Student: The target is a YdhG-like domain-containing protein: MVQSRAANVDDFMQEVAPERRPALDRLRALCLERFGADSEVMAFGMPAYGDPKSPLVAFNSQKQHIAIYPGRAALDAFAERLAGVDRGGGCVRWKKPDKIDFDLLADILDHVRDTGRGGC

The starting minibinder is: MDEAIEEVFEKMKQVPEYDPLMDDFYDEIQAARMEGASREEIERITRRFLRRVRNPRYRRLLRELLRRLRAL

Modelled complex:
């Protein structure tokens, strides 16, 4: 299990394997575009975005996969498009960076931005 | 509960054998914590993985987490 001790996301990105870094840079860009740089923090040992007090989305580079954590509600809303994708409770995983469906991830992240974690 | 989870994670990092199920366990626990999961939800996840994990060192740590959660 990978739990980074990096103080910021830039340092986290330097820990990422070079072959994965372009994919994670793209994922970071999708998150920044939707949630803004002022929401970017390290939480739970990984880059996290959205609400400063309660992040809405995070991602991590594990030993054998890249994981994205957009919340269970978002994953349930996209269940048909996620058919065949490796998922757990509240996360989706890709072993190979070139297999990541960034169009799907962008749509999931738009959903999280628009709906939040149950509103206020 | 967060202290118990983090202490058990630190012990799991010291187990020399790699088991991809433990990365899956980590993913599910951290996803649940981000969403404000109850102690009971963390227990359910832990029990589910205890049924699947075979390495005795990981199994002892999963049982340790369950004991600590039940004592809260």
């Amino acid at each position: 299990m990978v739990q980074s001790r990096a103080a910021n996301v830039d340092d986290f990105m330097q820990e990422v394997a070079p072959e994965r870094r372009p994919a994670l840079d793209r994922l970071r860009a999708l998150c920044l575009e939707r949630f803004g740089a002022d929401s970017e923090v390290m939480a739970f040992g990984m880059p996290a975005y959205g609400d400063p007090k309660s992040p809405l989305v995070a991602f991590n580079s594990q030993k054998q996969h890249i994981a994205i954590y957009p919340g269970r509600a978002a994953l349930d809303a996209f269940a048909e498009r996620l058919a065949g994708v490796d998922r757990g409770g509240g996360c989706v995983r890709w072993k190979k960076p070139d297999k990541i469906d960034f169009d799907l991830l962008a749509d999931i992240l738009d959903h999280v931005r628009d709906t939040g974690r149950g509103g206020c | 509960m967060d202290e118990a989870i983090e202490e058990v994670f630190e012990k799991m990092k010291q187990v020399p054998e790699y088991d991809p199920l433990m990365d899956d366990f980590y993913d599910e626990i951290q996803a649940a914590r981000m969403e404000g999961a109850s102690r009971e939800e963390i227990e359910r996840i832990t029990r589910r993985f205890l049924r699947r994990v075979r390495n005795p060192r990981y199994r002892r740590l999963l049982r340790e987490l369950l004991r600590r959660l039940r004592a809260l």

Tutor: All structures and effects on binding here are computed predictions, presumably reasonable but not measured.

Student: How does the binder mutant D23I+Q30W fare?

Tutor: It is predicted to be very damaging. In the starting binder, Asp23 hydrogen-bonds to the backbone of target Met1 and rests against Gln62, while binder Gln30 bonds to the backbone of target Phe44. The mutant cannot be placed reliably, perhaps because hydrophobic groups replace both polar ones.

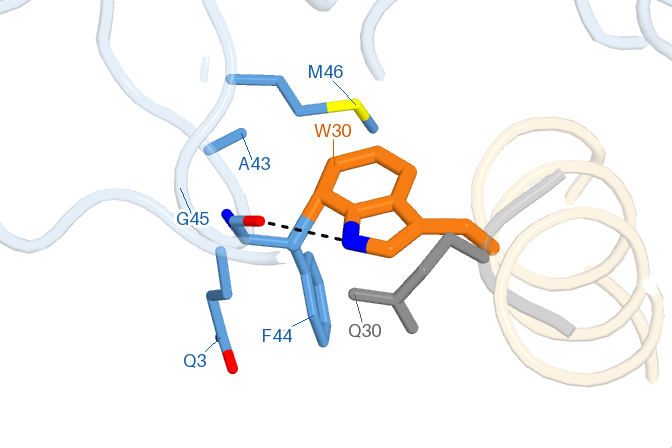
Q30W, with the old side chain gray, the new one orange, and target residues including Gln3, Phe44 and Met46 blue. Dashes in these pictures mark polar contacts in a single prediction; some don't hold up in repeat predictions, and the text doesn't count them.

Student: What about Q30I+M34W?

Tutor: That ranks lower than the start. Binder Met34 lies against target Phe44, Val57 and Ala58, where rigid tryptophan may fit poorly, and isoleucine cannot make binder Gln30's hydrogen bond. With no dependable pose, either could be responsible.

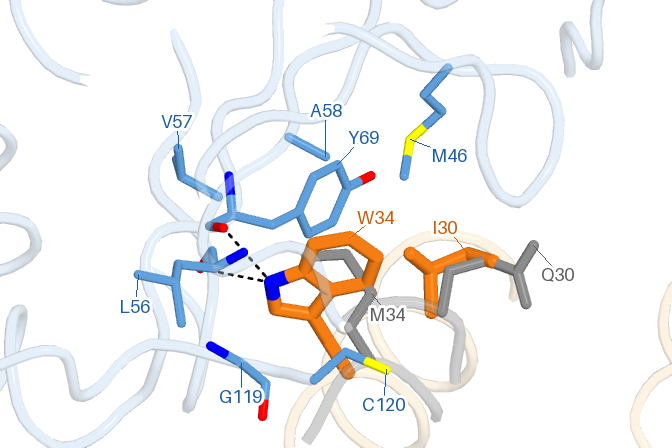
Q30I+M34W with target Met46, Val57, Ala58 and Tyr69.

Student: And Y18Q+D27W?

Tutor: The pair is computed to be unfavorable. Binder Tyr18 sits in a loop against target Lys63 and Gln64. Asp27, on the binder's second helix, hydrogen-bonds to target Gln62, His65 and Tyr69 and forms a salt bridge with Arg93. Tryptophan is unlikely to sustain that network, though the mutant's placement is uncertain.

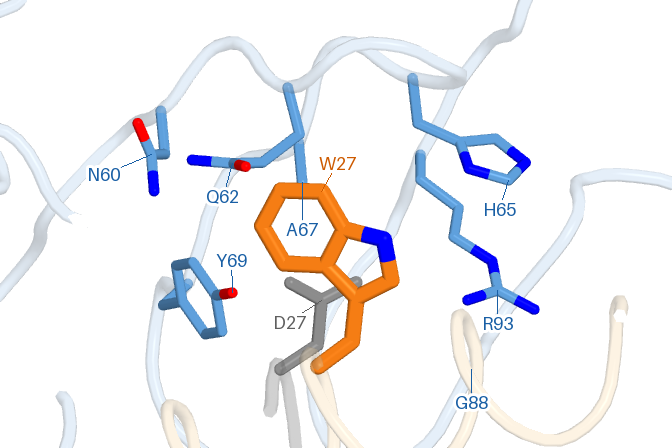
D27W with target Gln62, His65, Tyr69 and Arg93.

Student: What does D23W+R33V do?

Tutor: It is predicted to be damaging. The binder gives up Asp23, with its bond to the target backbone, and Arg33, whose long chain lies on target Phe44. No trustworthy complex emerges to show what the replacements do.

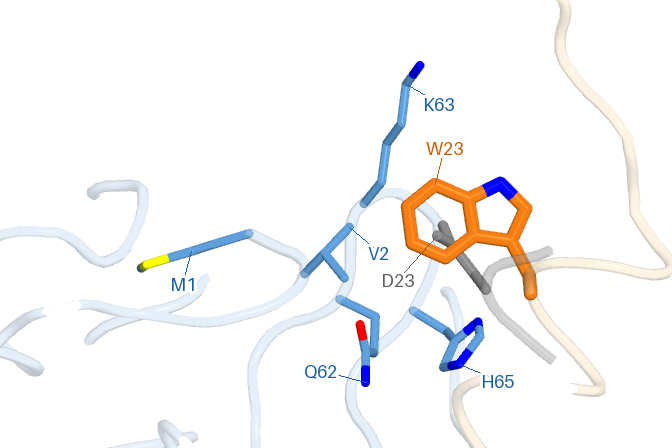
D23W with target Met1, Gln62, Lys63 and His65.

Student: How about Y18H+D23E?

Tutor: It ranks about level with the start, which remains the current lead. Binder His18 touches target Gln64 but not Lys63. Binder Glu23 keeps the negative charge and trades the bond to target Met1 for bonds to His65 and the Gln64 backbone. Meanwhile binder Lys13 loses target Met1 and Gln3, so gains and losses may cancel.

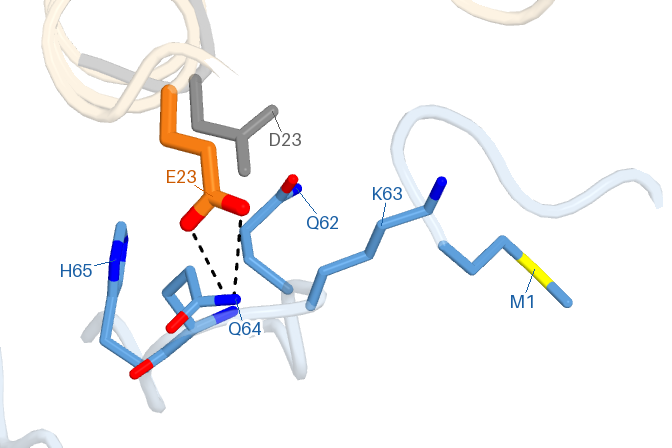
D23E with target Met1, Gln64 and His65.

Student: What happens with Y26R+Q30N?

Tutor: This is predicted to be advantageous and becomes the current lead. Binder Tyr26 lay against target Met1 and Gln3, and both old residues bonded to the target's Phe44 backbone. Now binder Arg26 touches target Val2 and hydrogen-bonds to Gln62, while the shorter binder Asn30 meets target Met46 and Tyr69. The second helix may sit better this way, but neither edit can be credited alone.

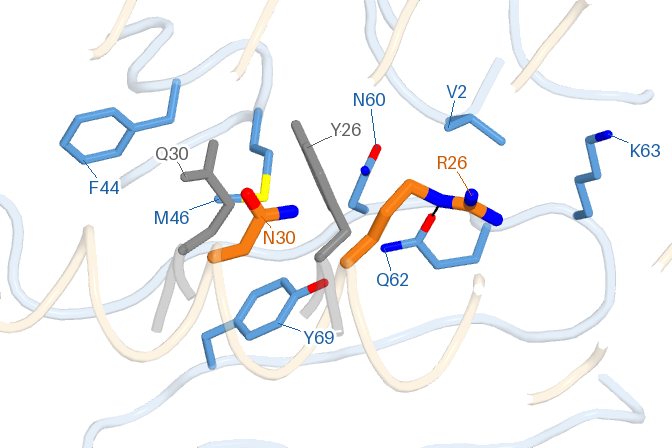
Y26R+Q30N with target Val2, Phe44, Met46, Gln62 and Tyr69.

Student: Building on that, what of Y18T+M34G+E35L?

Tutor: It ranks far lower, with no reliable binding arrangement. In the current lead, Met34 nestles among target Phe44, Met46, Pro55, Val57 and Ala58, and binder Glu35 bonds to the target's Arg72 backbone. Glycine would leave that hydrophobic patch bare and could weaken the helix, although the other edits may contribute.

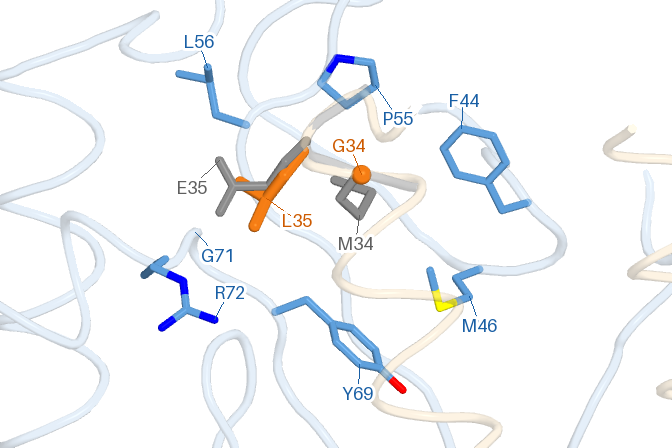
M34G+E35L laid onto the earlier design's pose, with target Phe44, Met46 and Arg72.

Student: And K13D+R33Q?

Tutor: These are predicted to be tolerated, without a gain, so they are not kept. On the binder's first helix, Asp13 touches target Val2 as lysine did and adds a bond to the Gln3 backbone. Binder Gln33 still lies on target Phe44, suggesting that this contact needs no positive charge.

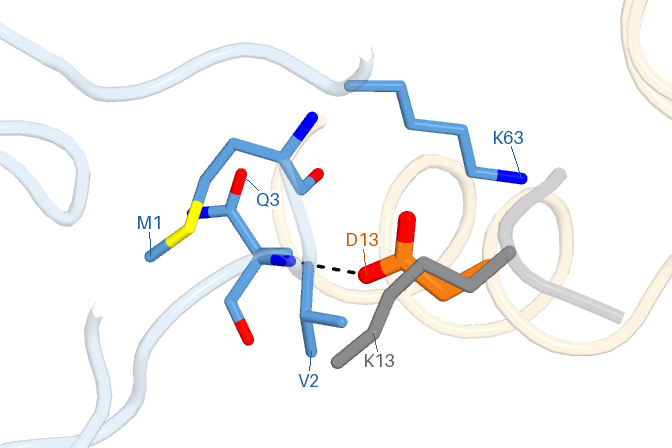
K13D with target Val2 and Gln3.

Student: Where does D23E+E35A land?

Tutor: It is computed to be neutral, and the current lead stays. Binder Glu23 preserves aspartate's bonds to the backbone of target Lys63 and Gln64. Binder Ala35 loses the bond to target Arg72 and only grazes Gly119 and Cys120, so that bond seems dispensable.

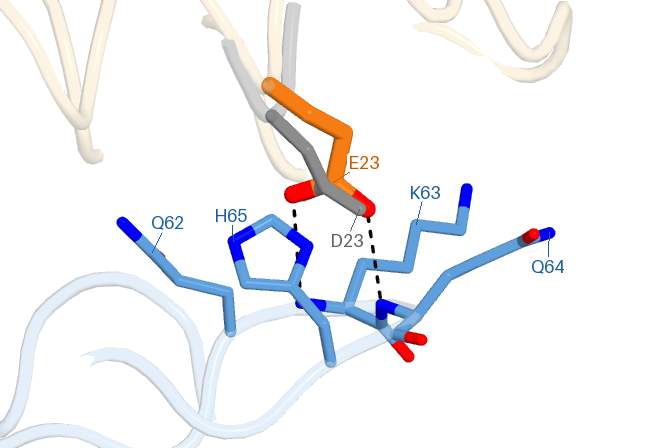
D23E with target Lys63, Gln64 and His65.

Student: What about D23N+R33K?

Tutor: That is predicted to be severely damaging. Binder Lys33 still contacts target Phe44. Binder Asn23 touches target Gln64 and His65 but loses the backbone bonds to Lys63 and Gln64. A carboxylate accepts hydrogen bonds through both oxygens, and asparagine swaps one for a donor. That plausibly suits this target loop less well, though the edit is not isolated.

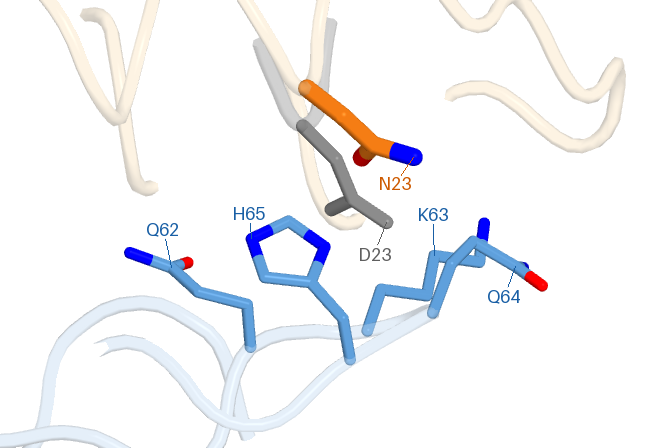
D23N with target Lys63, Gln64 and His65.

Student: How does D2G+R33I compare?

Tutor: It ranks lower. Binder Asp2 and Arg33 both lie against target Phe44; isoleucine keeps its contact, but glycine hardly reaches. Binder Asp23 and Arg26 also lose their bonds to target Lys63 and Gln62, respectively, so the cost may be spread across the interface.

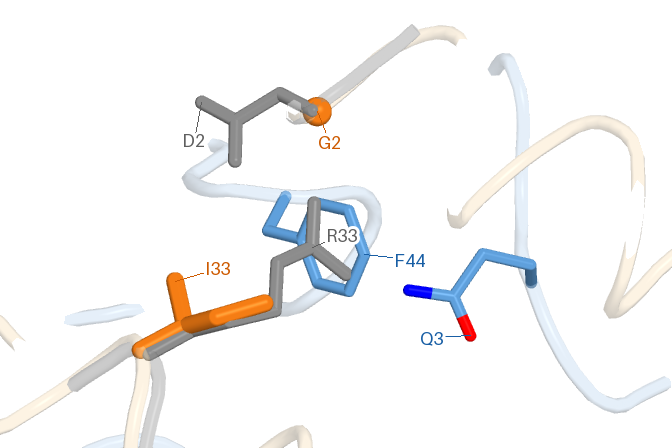
D2G+R33I with target Gln3 and Phe44.

Student: And D27L+M34A+E35Q?

Tutor: This mutant is computed to be highly unfavorable and has no credible pose. Leucine cannot replace binder Asp27's hydrogen bonds or its salt bridge to target Arg93, and alanine would cover little of the patch under binder Met34. Those look likelier causes than the change at binder Glu35, where alanine was tolerated.

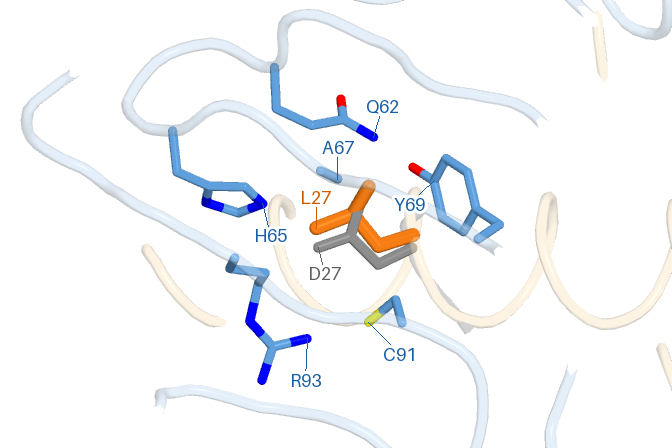
D27L laid onto the earlier design's pose, with target Gln62, His65, Tyr69 and Arg93.

Student: What comes of E17Y+D24Y+E35A?

Tutor: It ranks far higher, and all three edits enter the current lead. Binder Asp24 only brushed target Arg93, whereas its replacement lies against target His65 and Arg93 and hydrogen-bonds to Asp86. Tyrosine's flat ring and hydroxyl suit such neighbors. Binder position 17 has no consistent contact before or after, and Ala35 gives up the bond to target Arg72. The new ring contacts are a plausible explanation, but the edits' shares remain unresolved.

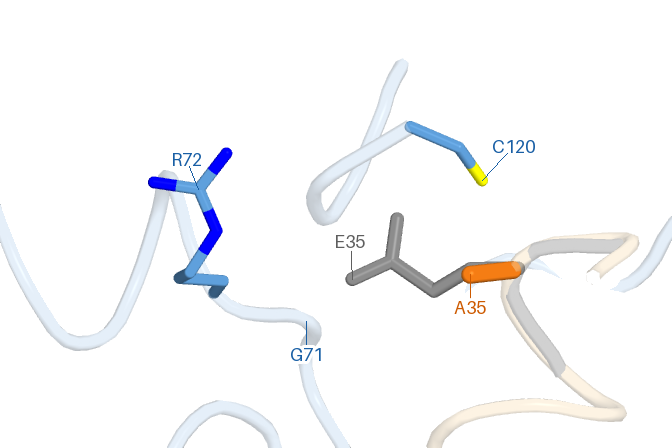
E35A with target Gly71, Arg72 and Cys120.

Student: From there, what does P20I+D23E do?

Tutor: It is computed to be unfavorable, and the contacts do not say why. Neither residue at binder position 20 steadily touches the target, and binder Glu23 loses target Gln62 but retains the backbone bonds. Since glutamate was tolerated earlier, losing proline may alter the start of the second helix.

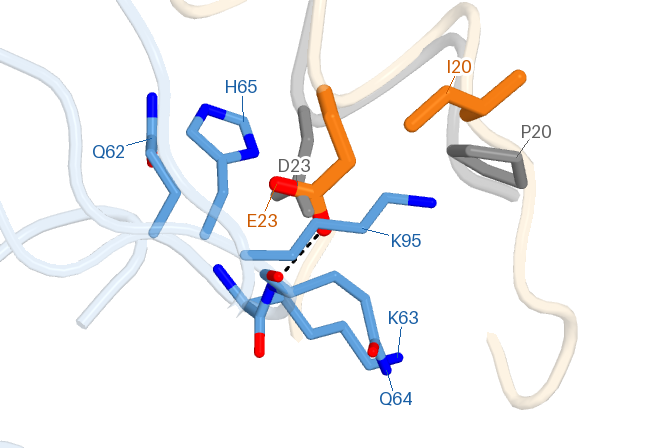
P20I+D23E with target Gln62, Lys63, Gln64 and His65.

Student: How about E6S+Y18D?

Tutor: The pair is predicted to be advantageous and joins the current lead. Binder Glu6 rested on target Gln3, and binder Tyr18 on target Lys63 and Gln64; their smaller replacements scarcely reach those partners. Binder Asp23 gains contact with target Gln64. Binder Asp18 might benefit from the positive charge of target Lys63, but the contacts alone do not explain the improvement.

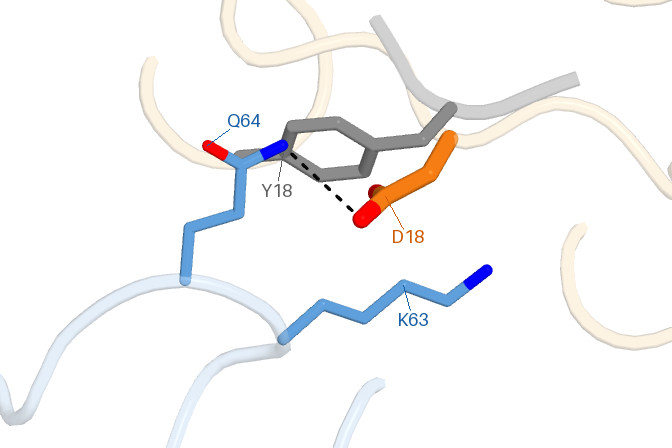
Y18D with target Lys63 and Gln64.

Student: And D23S+R33Q?

Tutor: It ranks far lower. Binder Ser23, short and uncharged, loses the backbone bonds to target Lys63 and Gln64, and binder Tyr24 loses its contact with target His65 and its bond to Asp86. Binder Gln33 stays on target Phe44 but lacks arginine's bond to Gln3. R33Q was tolerated in an earlier mutant, making serine the likelier cause.

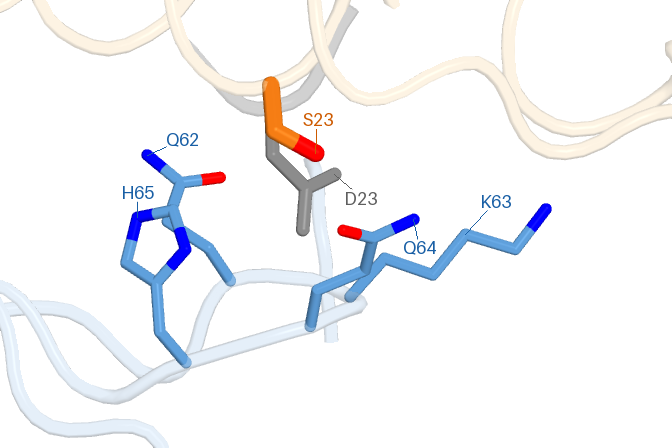
D23S with target Gln62, Lys63, Gln64 and His65.

Student: Which design is best overall?

Tutor: The one carrying E6S+E17Y+Y18D+D24Y+Y26R+Q30N+E35A, which ranks far higher than the start and has a confidently predicted interface: MDEAISEVFEKMKQVPYDDPLMDYFRDEINAARMAGASREEIERITRRFLRRVRNPRYRRLLRELLRRLRAL

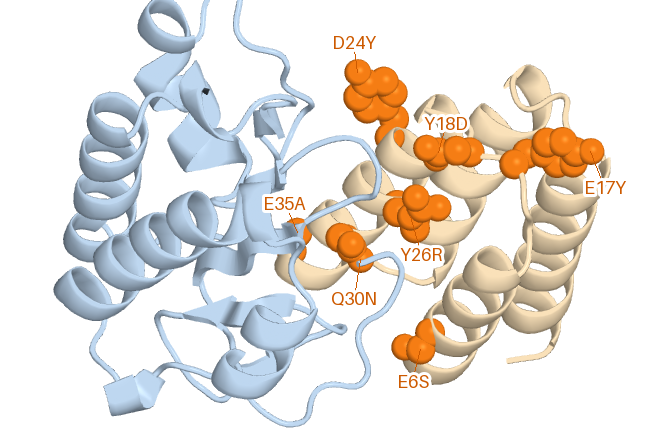
The final complex, with the target pale blue, the binder pale orange and side chains that differ from the start as orange spheres.

Student: So what does this target want from a binder?

Tutor: The predictions favor a helix with a polar stretch followed by a hydrophobic anchor. At binder position 23 they favor an acid, most dependably aspartate, bonding to the backbone of target Lys63 and Gln64. Binder Asp27 ties together target Gln62, His65, Tyr69 and Arg93, while binder Tyr24 lays a ring on target His65 and Arg93 and bonds to Asp86. The binder's Arg26 and Asn30 are favored as a pair, reaching target Gln62, Met46 and Tyr69.

Further along, flexible binder Met34 covers the target's hydrophobic patch around Phe44, Met46 and Val57, with binder Asp2 and Arg33 also meeting that phenylalanine. Binder positions 6, 18 and 35 can be small.

The predictions disfavor mutants that remove the acid at binder position 23 or 27, put large hydrophobic groups at 30, or replace Met34 with something tiny or bulky. Since every mutant combines edits, these preferences at single positions remain inferences.